# Antibody variants against an Oscillatoriophycideae aspartyl protease

The target, an aspartyl protease from Oscillatoriophycideae (residues unprefixed): MIQGEFNNRGELFFEVGLISADGEIVPVMAMLDTGFTGWLAIDNQDADSLGWRNYNYTRDMQTARGEAQFNLYEGKVVIEEEEFTVEVLGGNELVNIILGVLWLRTKRLVVDFPMGVLTLG

The starting antibody Fv (heavy chain H: and light chain L:, each numbered sequentially): VH: QVQLVQSGAEVKKPGASVKVSCKAFGYTSLNGPIHWVRQAPGQGLEWVGWISMLVRQQRYAQKFQGRVTMTRDTSISTAYMELSRLRSDDTAVYYCARPDFGYIKGLGSWGQGTMVTVSS VL: DIQMTQSPSSVSASVGDRVTIACQASQYVDTKVNWYQQRPGKAPQLLIYKASNLHSGVPSRFSGSGSGTDFTLTINSLQPEDFATYYCQQYQNRLYTFGGGTKLEIK

The predicted pose of the binder on its target:
């Protein structure tokens, strides 16, 4: 179980590790977004800097500005010292690293704003 | 092992800005974040923030939000901290530091420190 | 931000003594606490990471313990080189906070 934090907008942030192609664990703050139906979304520049494999495919996803294309990568995420290899969507000008709802298939999310409790585990 | 070498001492007037550099040598991996920690004369350690050397992510202590900007140039393995609208209580030694391995260990490598003096 | 309250602010001790330094977090931080030693005029050096793990090269007379909100650093059989200032530091959610420091002085 990892503890997260709320930002001043009430968004849900957790510290996770991203494993670069060189095998180094890069700690990041990632926003959990239940409106994202995948594993991980990240900016294309960051995915490329991590050396993650680009599959040279795109996937269309609905955004607030309409449909947008995302590149597909294979990436590695560390949560609770456990490593996961997941499909990653790479977009342009993404502000946050995003965790999607697929993590909740095996991990319990607790959001309690009045008590200030945020956990994933 | 990683060695961190910082830019030289700075003397500034109130209202100015200062930019301190921190260059990493030795181990070729740039994946660990660079932290900035300051220490006013005779005082304790104060965390300023960190910047990732691999992804475009940083965090600042709330006290410094709006006055600090951290940047990096990966081609020369260098991180920068810029503090604006300086005042006399910003006088301190500014250290850069990073984890030796992984993200869950403490700050095992420290720069030599950069004295920033703010006086009228 | 999470506050770290460190006590005592100073302690006098003799070579060979055992010293315990305490640190309390204002909220739960699990085991996410590090300890540092700083000698006068020098950069800090990591002693203990994740509450209880000795950093490489740190003598076994140093030990750390605690979880949740209460943490201690213990130095068994003080040596002359141990007279320095000690800081605890929490890193929950990669927001870092140092304690106020404990100056360990020769008696």
């Amino acid at each position: 179980m990892i503890q997260g934090e709320f930002n001043n907008r009430g968004e849900l942030f957790f510290e996770v590790g991203l494993i670069s192609a060189d095998g180094e664990i890069v700690p990041v703050m990632a926003m959990l977004d239940t409106g994202f139906t995948g594993w991980l979304a990240i900016d294309n520049q960051d995915a490329d800097s991590l050396g993650w494999r680009n599959y040279n495919y795109t996937r269309d996803m609905q955004t607030a500005r309409g449909e947008a294309q995302f590149n597909l990568y294979e990436g590695k995420v560390v949560i609770e010292e456990e490593e996961f290899t997941v499909e990653v969507l790479g977009g342009n000008e993404l502000v946050n690293i995003i965790l999607g709802v697929l993590w909740l298939r095996t991990k319990r999310l607790v959001v309690d704003f009045p008590m200030g409790v945020l956990t994933l585990g | 092992q990683v060695q961190l070498v910082q830019s030289g001492a700075e003397v500034k007037k109130p209202g100015a800005s200062v930019k301190v550099s921190c260059k990493a040598f030795g181990y070729t991996s740039l994946n660990g974040p660079i932290h900035w920690v300051r220490q006013a004369p005779g005082q304790g350690l104060e965390w300023v923030g960190w910047i990732s050397m691999l992804v475009r992510q940083q965090r600042y202590a709330q006290k410094f939000q709006g006055r600090v900007t951290m940047t990096r140039d990966t081609s020369i393995s260098t991180a920068y901290m810029e503090l604006s609208r300086l005042r006399s209580d910003d006088t301190a030694v500014y250290y850069c530091a990073r984890p030796d391995f992984g993200y869950i260990k403490g700050l095992g490598s420290w720069g030599q420190g950069t004295m920033v003096t703010v006086s009228s | 931000d999470i506050q770290m309250t460190q006590s005592p602010s100073s302690v006098s001790a003799s070579v060979g003594d055992r010293v315990t330094i305490a640190c309390q977090a204002s909220q739960y931080v699990d085991t996410k606490v590090n300890w540092y030693q700083q000698r006068p005029g020098k950069a800090p050096q990591l002693l203990i990471y994740k509450a209880s793990n000795l950093h490489s090269g740190v003598p076994s007379r140093f030990s750390g313990s605690g979880s949740g909100t209460d943490f201690t650093l213990t130095i068994n059989s003080l040596q002359p080189e141990d007279f320095a200032t000690y800081y605890c530091q929490q890193y929950q959610n990669r927001l870092y906070t140092f304690g106020g420091g404990t100056k360990l002085e020769i008696k």

All structures and binding effects here are computed, not measured.

## Round 1: H:P33L

H:P33L replaces a CDR-H1 proline that has no consistent contact with the target. The variant is predicted to be a worse binder, so the starting design remains the current lead. No reliable pose emerges, which leaves the leucine's contacts unknown. Proline restricts the backbone and may help hold this loop in shape.

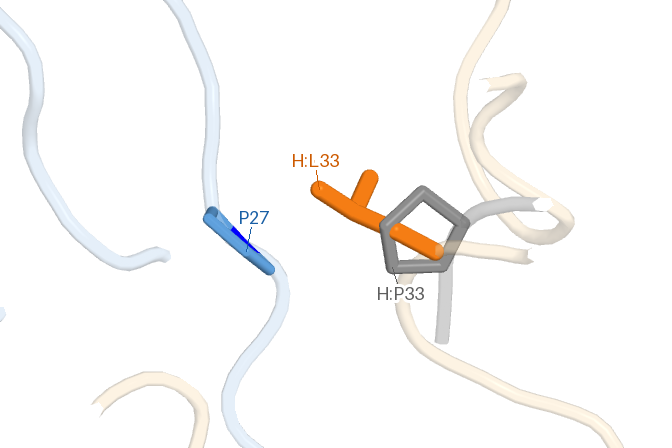
H:P33L beside target P27, with the old side chain gray, the new one orange and the target blue. Each close-up shows one of several predicted models, with close polar atoms joined by dashes; some don't hold up in repeat predictions, and the text doesn't count them.

## Round 2: L:N93K

L:N93K puts a long, positive side chain in CDR-L3, where asparagine rests against target G4 and E5. The predicted effect is unfavorable. The variant cannot be placed with confidence. Although E5 offers an opposite charge, lysine may be too long to fit as asparagine does.

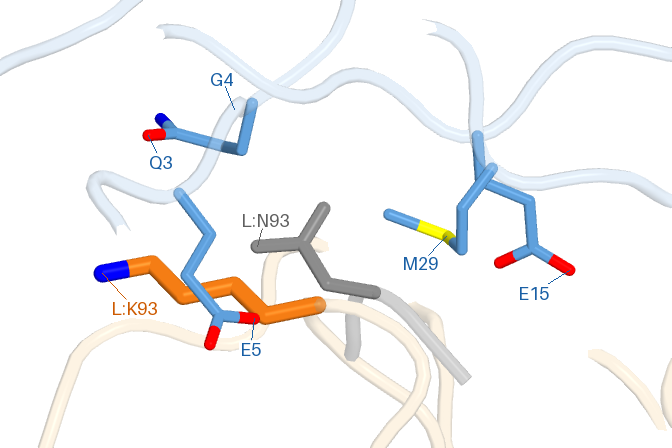
L:N93K with target Q3, G4, E5, E15 and M29.

## Round 3: H:L54R + H:Y103I

H:L54R + H:Y103I alters two loops. The CDR-H2 leucine lies against target V26, S49 and L50, and the CDR-H3 tyrosine against I25. This variant is predicted to perform worse than the current lead, and its pose is uncertain. A charge on a largely nonpolar patch could be costly, as could losing the aromatic ring, but the two effects cannot be separated.

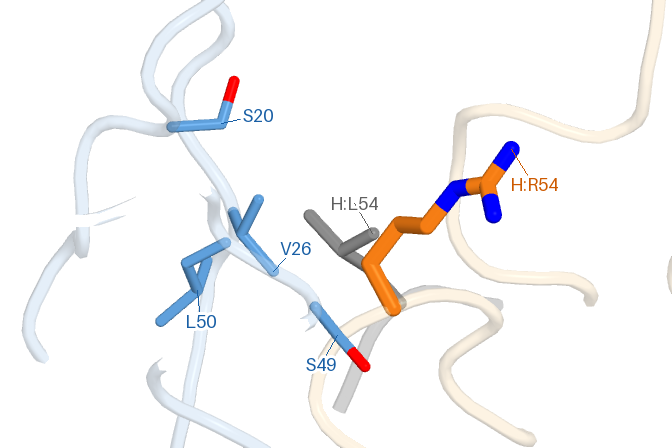
H:L54R, overlaid on the earlier pose, with target S20, V26, S49 and L50.

## Round 4: H:V55L

H:V55L adds one carbon to a CDR-H2 side chain that touches D46 and L50 in a helical part of the target. The expected effect is weaker binding. There is no dependable pose to inspect. Both residues are hydrophobic, so the cause is probably size or branching.

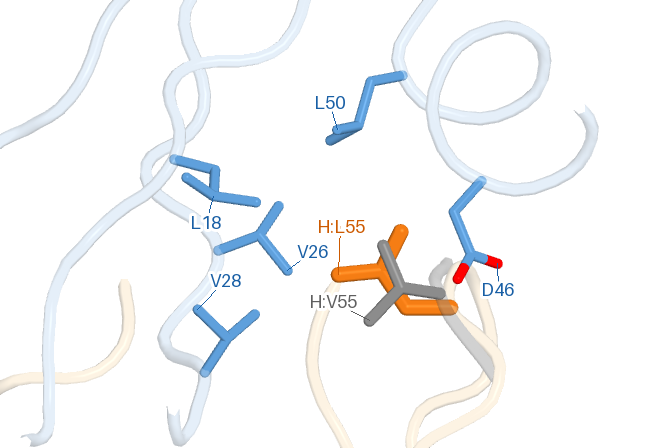
H:V55L with target L18, V26, V28, D46 and L50.

## Round 5: H:N31G

H:N31G removes a CDR-H1 side chain that leans on target E24. Set against the current lead, the variant is a stronger predicted binder and is carried forward. The backbones of H:G31 and its neighbor H:L30 both gain hydrogen bonds to E24. A smaller, more flexible residue plausibly lets the main chain approach the glutamate.

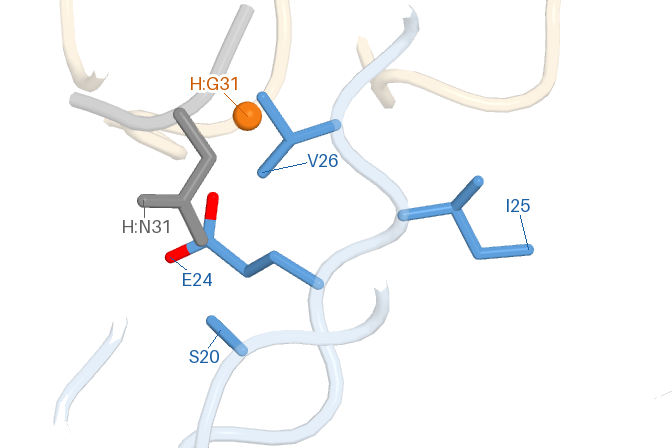
H:N31G with target S20, E24, I25 and V26.

## Round 6: H:G102S

H:G102S adds a small polar side chain to CDR-H3, where glycine only grazes target I25 and P27. The prediction is a better binder, and this becomes the current lead. H:S102 hydrogen-bonds to the backbone of I25. Elsewhere, L:N93 gains contact with G4, while H:R56 loses a hydrogen bond to Q45. Serine probably helps by giving an exposed backbone group on the target strand a partner while adding little bulk.

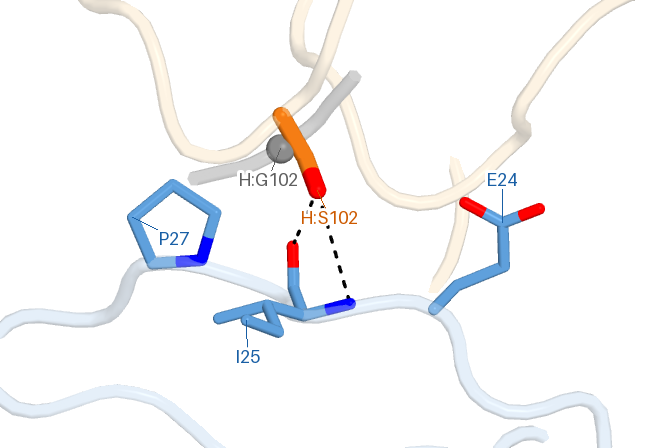
H:G102S with target E24, I25 and P27.

## Round 7: H:L30G

H:L30G strips the side chain from a CDR-H1 leucine that only brushes target E24. The substitution is computed to be unfavorable. Glycine touches E24 just as lightly, and H:S102 gains packing against I25, so the contacts do not explain the result. The leucine may support the loop's own structure.

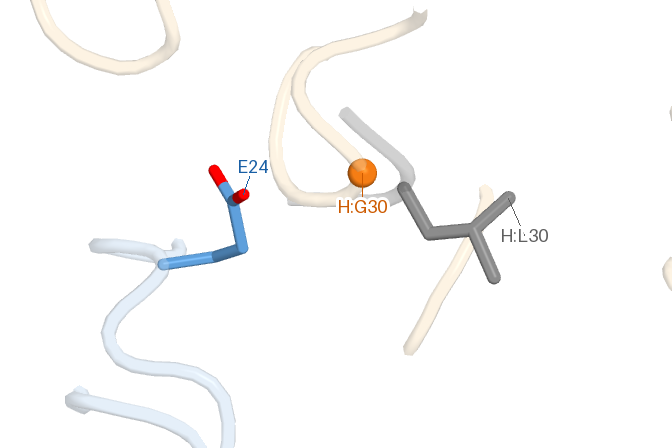
H:L30G beside target E24.

## Round 8: H:S52F + H:V55K

H:S52F + H:V55K enlarges two CDR-H2 residues. The serine scarcely reaches target V26, while the valine nestles against V26, D46 and L50. The variant is predicted to perform far worse than the current lead, and no trustworthy pose is found. Phenylalanine may crowd the site, and lysine may bring too much length and charge beside V26 and L50, despite the nearby D46. Neither can be blamed alone.

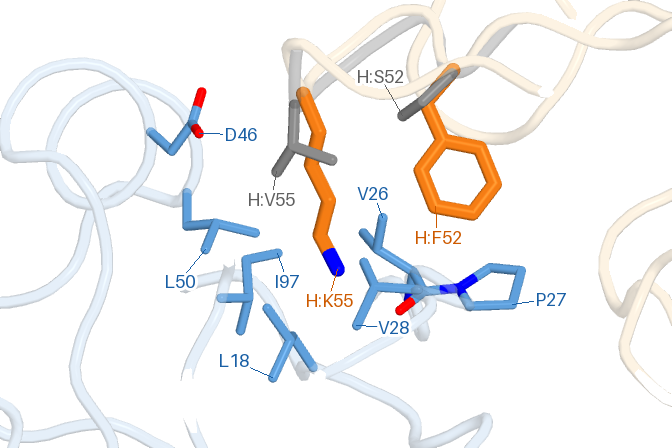
H:S52F + H:V55K, overlaid on the earlier pose, with target residues including V26, V28, D46 and L50.

## Round 9: L:N93T

L:N93T replaces an asparagine that, in the current lead, hydrogen-bonds to the backbone of target G4 and sits against G4 and E5. Binding is expected to weaken. Threonine makes only glancing contact with Q3 and E5, and neighboring L:R94 loses its packing against P27. Taken with the lysine result, this suggests that the site favors asparagine's particular reach and amide group.

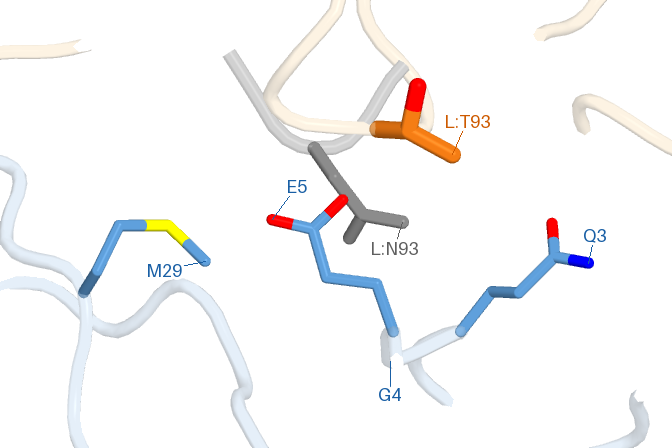
L:N93T with target Q3, G4, E5 and M29.

## Round 10: H:V55Y

H:V55Y places an aromatic ring where valine meets target V26, D46 and L50. Compared with the current lead, the variant is a far weaker predicted binder. Its placement is unresolved, but the trend suggests a tight space: leucine is costly here, and the bulkier tyrosine is very costly.

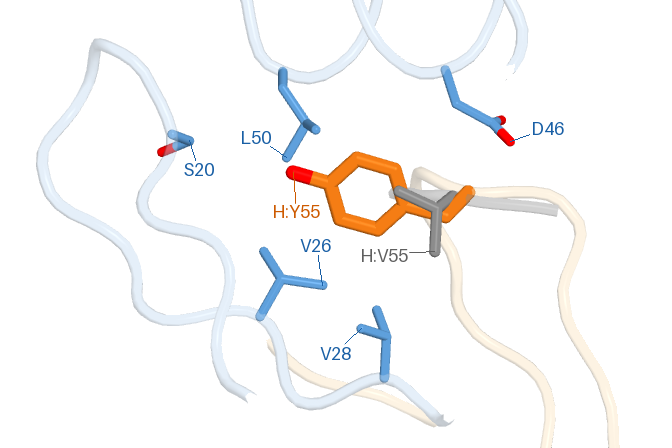
H:V55Y, overlaid on the earlier pose, with target S20, V26, V28, D46 and L50.

## Round 11: H:G31A + L:R94G

H:G31A + L:R94G changes both chains. The CDR-H1 glycine now only skims target E24 through P27, while the CDR-L3 arginine lies across E15, P27 and M29. The variant is predicted to be a far better binder, and both substitutions are carried forward.

H:A31 rests against E24, and the backbone of L:G94 hydrogen-bonds to E15. H:R59 gains packing against M29, as does H:S102 against I25. Removing the long arginine may let the surrounding loops settle closer, and alanine seems small enough to fit beside E24. Neither is tested alone, so the gain belongs to the pair.

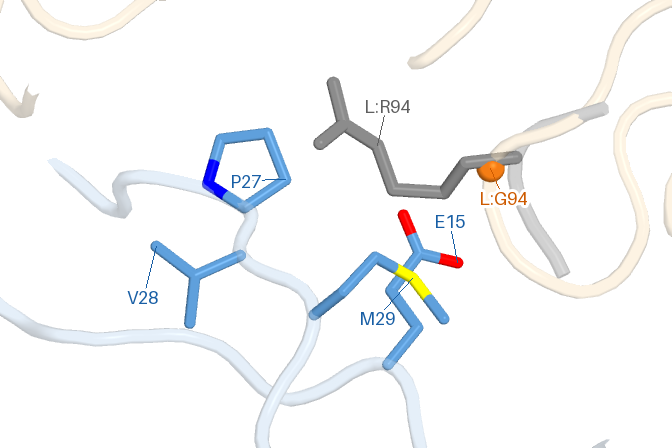
L:R94G with target E15, P27, V28 and M29.

## Round 12: H:R56T + L:N93R

H:R56T + L:N93R removes an arginine from CDR-H2 and adds one to CDR-L3. H:R56 forms salt bridges with target D43 and D46, lies against D43 and Q45, and bonds to D46 through its backbone. L:N93 touches G4. The computed effect is strongly unfavorable.

H:T56 keeps the backbone bond and makes another hydrogen bond to D46, but the salt bridges are gone. L:R93 spreads over Q3, G4 and E5, the pose shifts, and H:S102 loses its packing against I25. Leaving the aspartates without their positive partner is a plausible cost, though the other replacements of L:N93 suggest that it may contribute too.

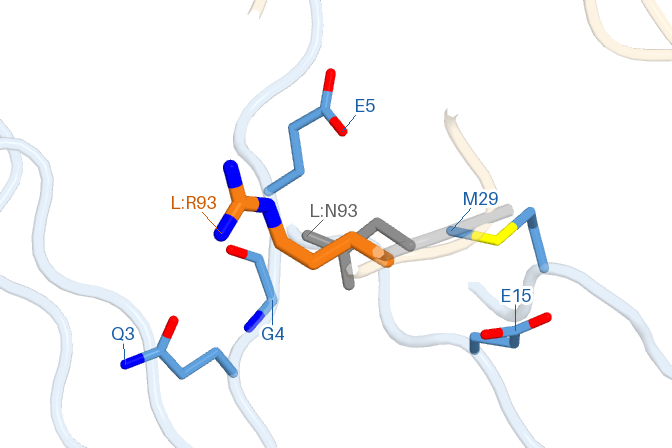
L:N93R with target Q3, G4, E5, E15 and M29.

## Round 13: H:S102P

H:S102P replaces a serine that fits against target E24 and I25, hydrogen-bonding to E24 and to the backbone of I25. In the prediction, the variant performs far worse than the current lead. Proline hardly reaches either residue. It has neither a hydroxyl nor a backbone NH to donate, which supports the idea that serine's value lies in hydrogen bonding. Its ring may also distort the loop.

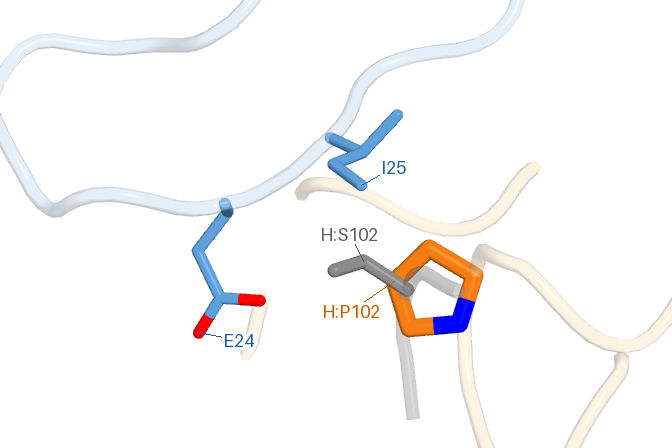
H:S102P with target E24 and I25.

## Round 14: H:A31G + H:F101S

H:A31G + H:F101S restores glycine where alanine touches target E24 and replaces a CDR-H3 phenylalanine that has no lasting target contact. The expected effect is stronger binding, and the variant becomes the current lead.

H:G31 makes only faint contact with E24 through P27, H:S101 has no persistent contact, and H:V55 gains packing against V26. The contacts at the substituted sites do not explain the gain. An indirect change in loop shape is possible, but neither substitution can be credited alone.

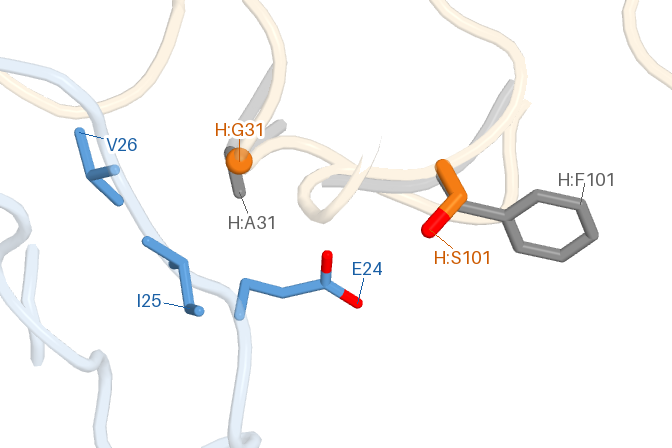
H:A31G + H:F101S with target E24, I25 and V26.

## The best design and what the predictions favor

The round 14 variant ranks highest and is predicted to bind far better than the start, from which it differs by H:N31G + H:F101S + H:G102S + L:R94G.

Its sequence: VH: QVQLVQSGAEVKKPGASVKVSCKAFGYTSLGGPIHWVRQAPGQGLEWVGWISMLVRQQRYAQKFQGRVTMTRDTSISTAYMELSRLRSDDTAVYYCARPDSSYIKGLGSWGQGTMVTVSS VL: DIQMTQSPSSVSASVGDRVTIACQASQYVDTKVNWYQQRPGKAPQLLIYKASNLHSGVPSRFSGSGSGTDFTLTINSLQPEDFATYYCQQYQNGLYTFGGGTKLEIK

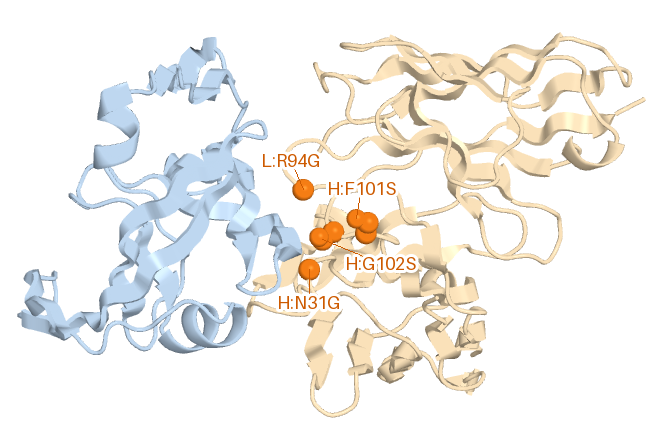
The whole final complex, with the target pale blue, the binder pale orange and the side chains that differ from the start as orange spheres.

In CDR-H2, the predictions favor closely fitting hydrophobic residues next to charged and polar ones. H:L54 and a compact H:V55 cover the patch around target V26, S49 and L50. H:R56 pairs with D43 and D46, and H:Q57 bonds to the backbone of M29. Other acidic target residues also take positive partners: E5 pairs with H:R59, E15 with H:K105, and E81 with L:K50.

Along the target strand from G23 to P27, the predictions favor a very small residue at H:31 and a small hydrogen-bond donor at H:102. H:S29 also bonds to E24, H:Y103 covers I25 and bonds to the backbone of G23, and H:P33 meets P27. In CDR-L3, the amides of L:Q92 and L:N93 suit the loop at Q3 and G4. Glycine at L:94 and serine at H:101 are favored as well, though each is seen only in a paired substitution.

The predictions argue against extra bulk at H:55, proline at H:102 and replacing L:N93. With less certainty, they disfavor adding charge at H:54 or removing it at H:56. They also favor keeping H:L30 and H:P33, which shows that a residue with little target contact is not necessarily free to change.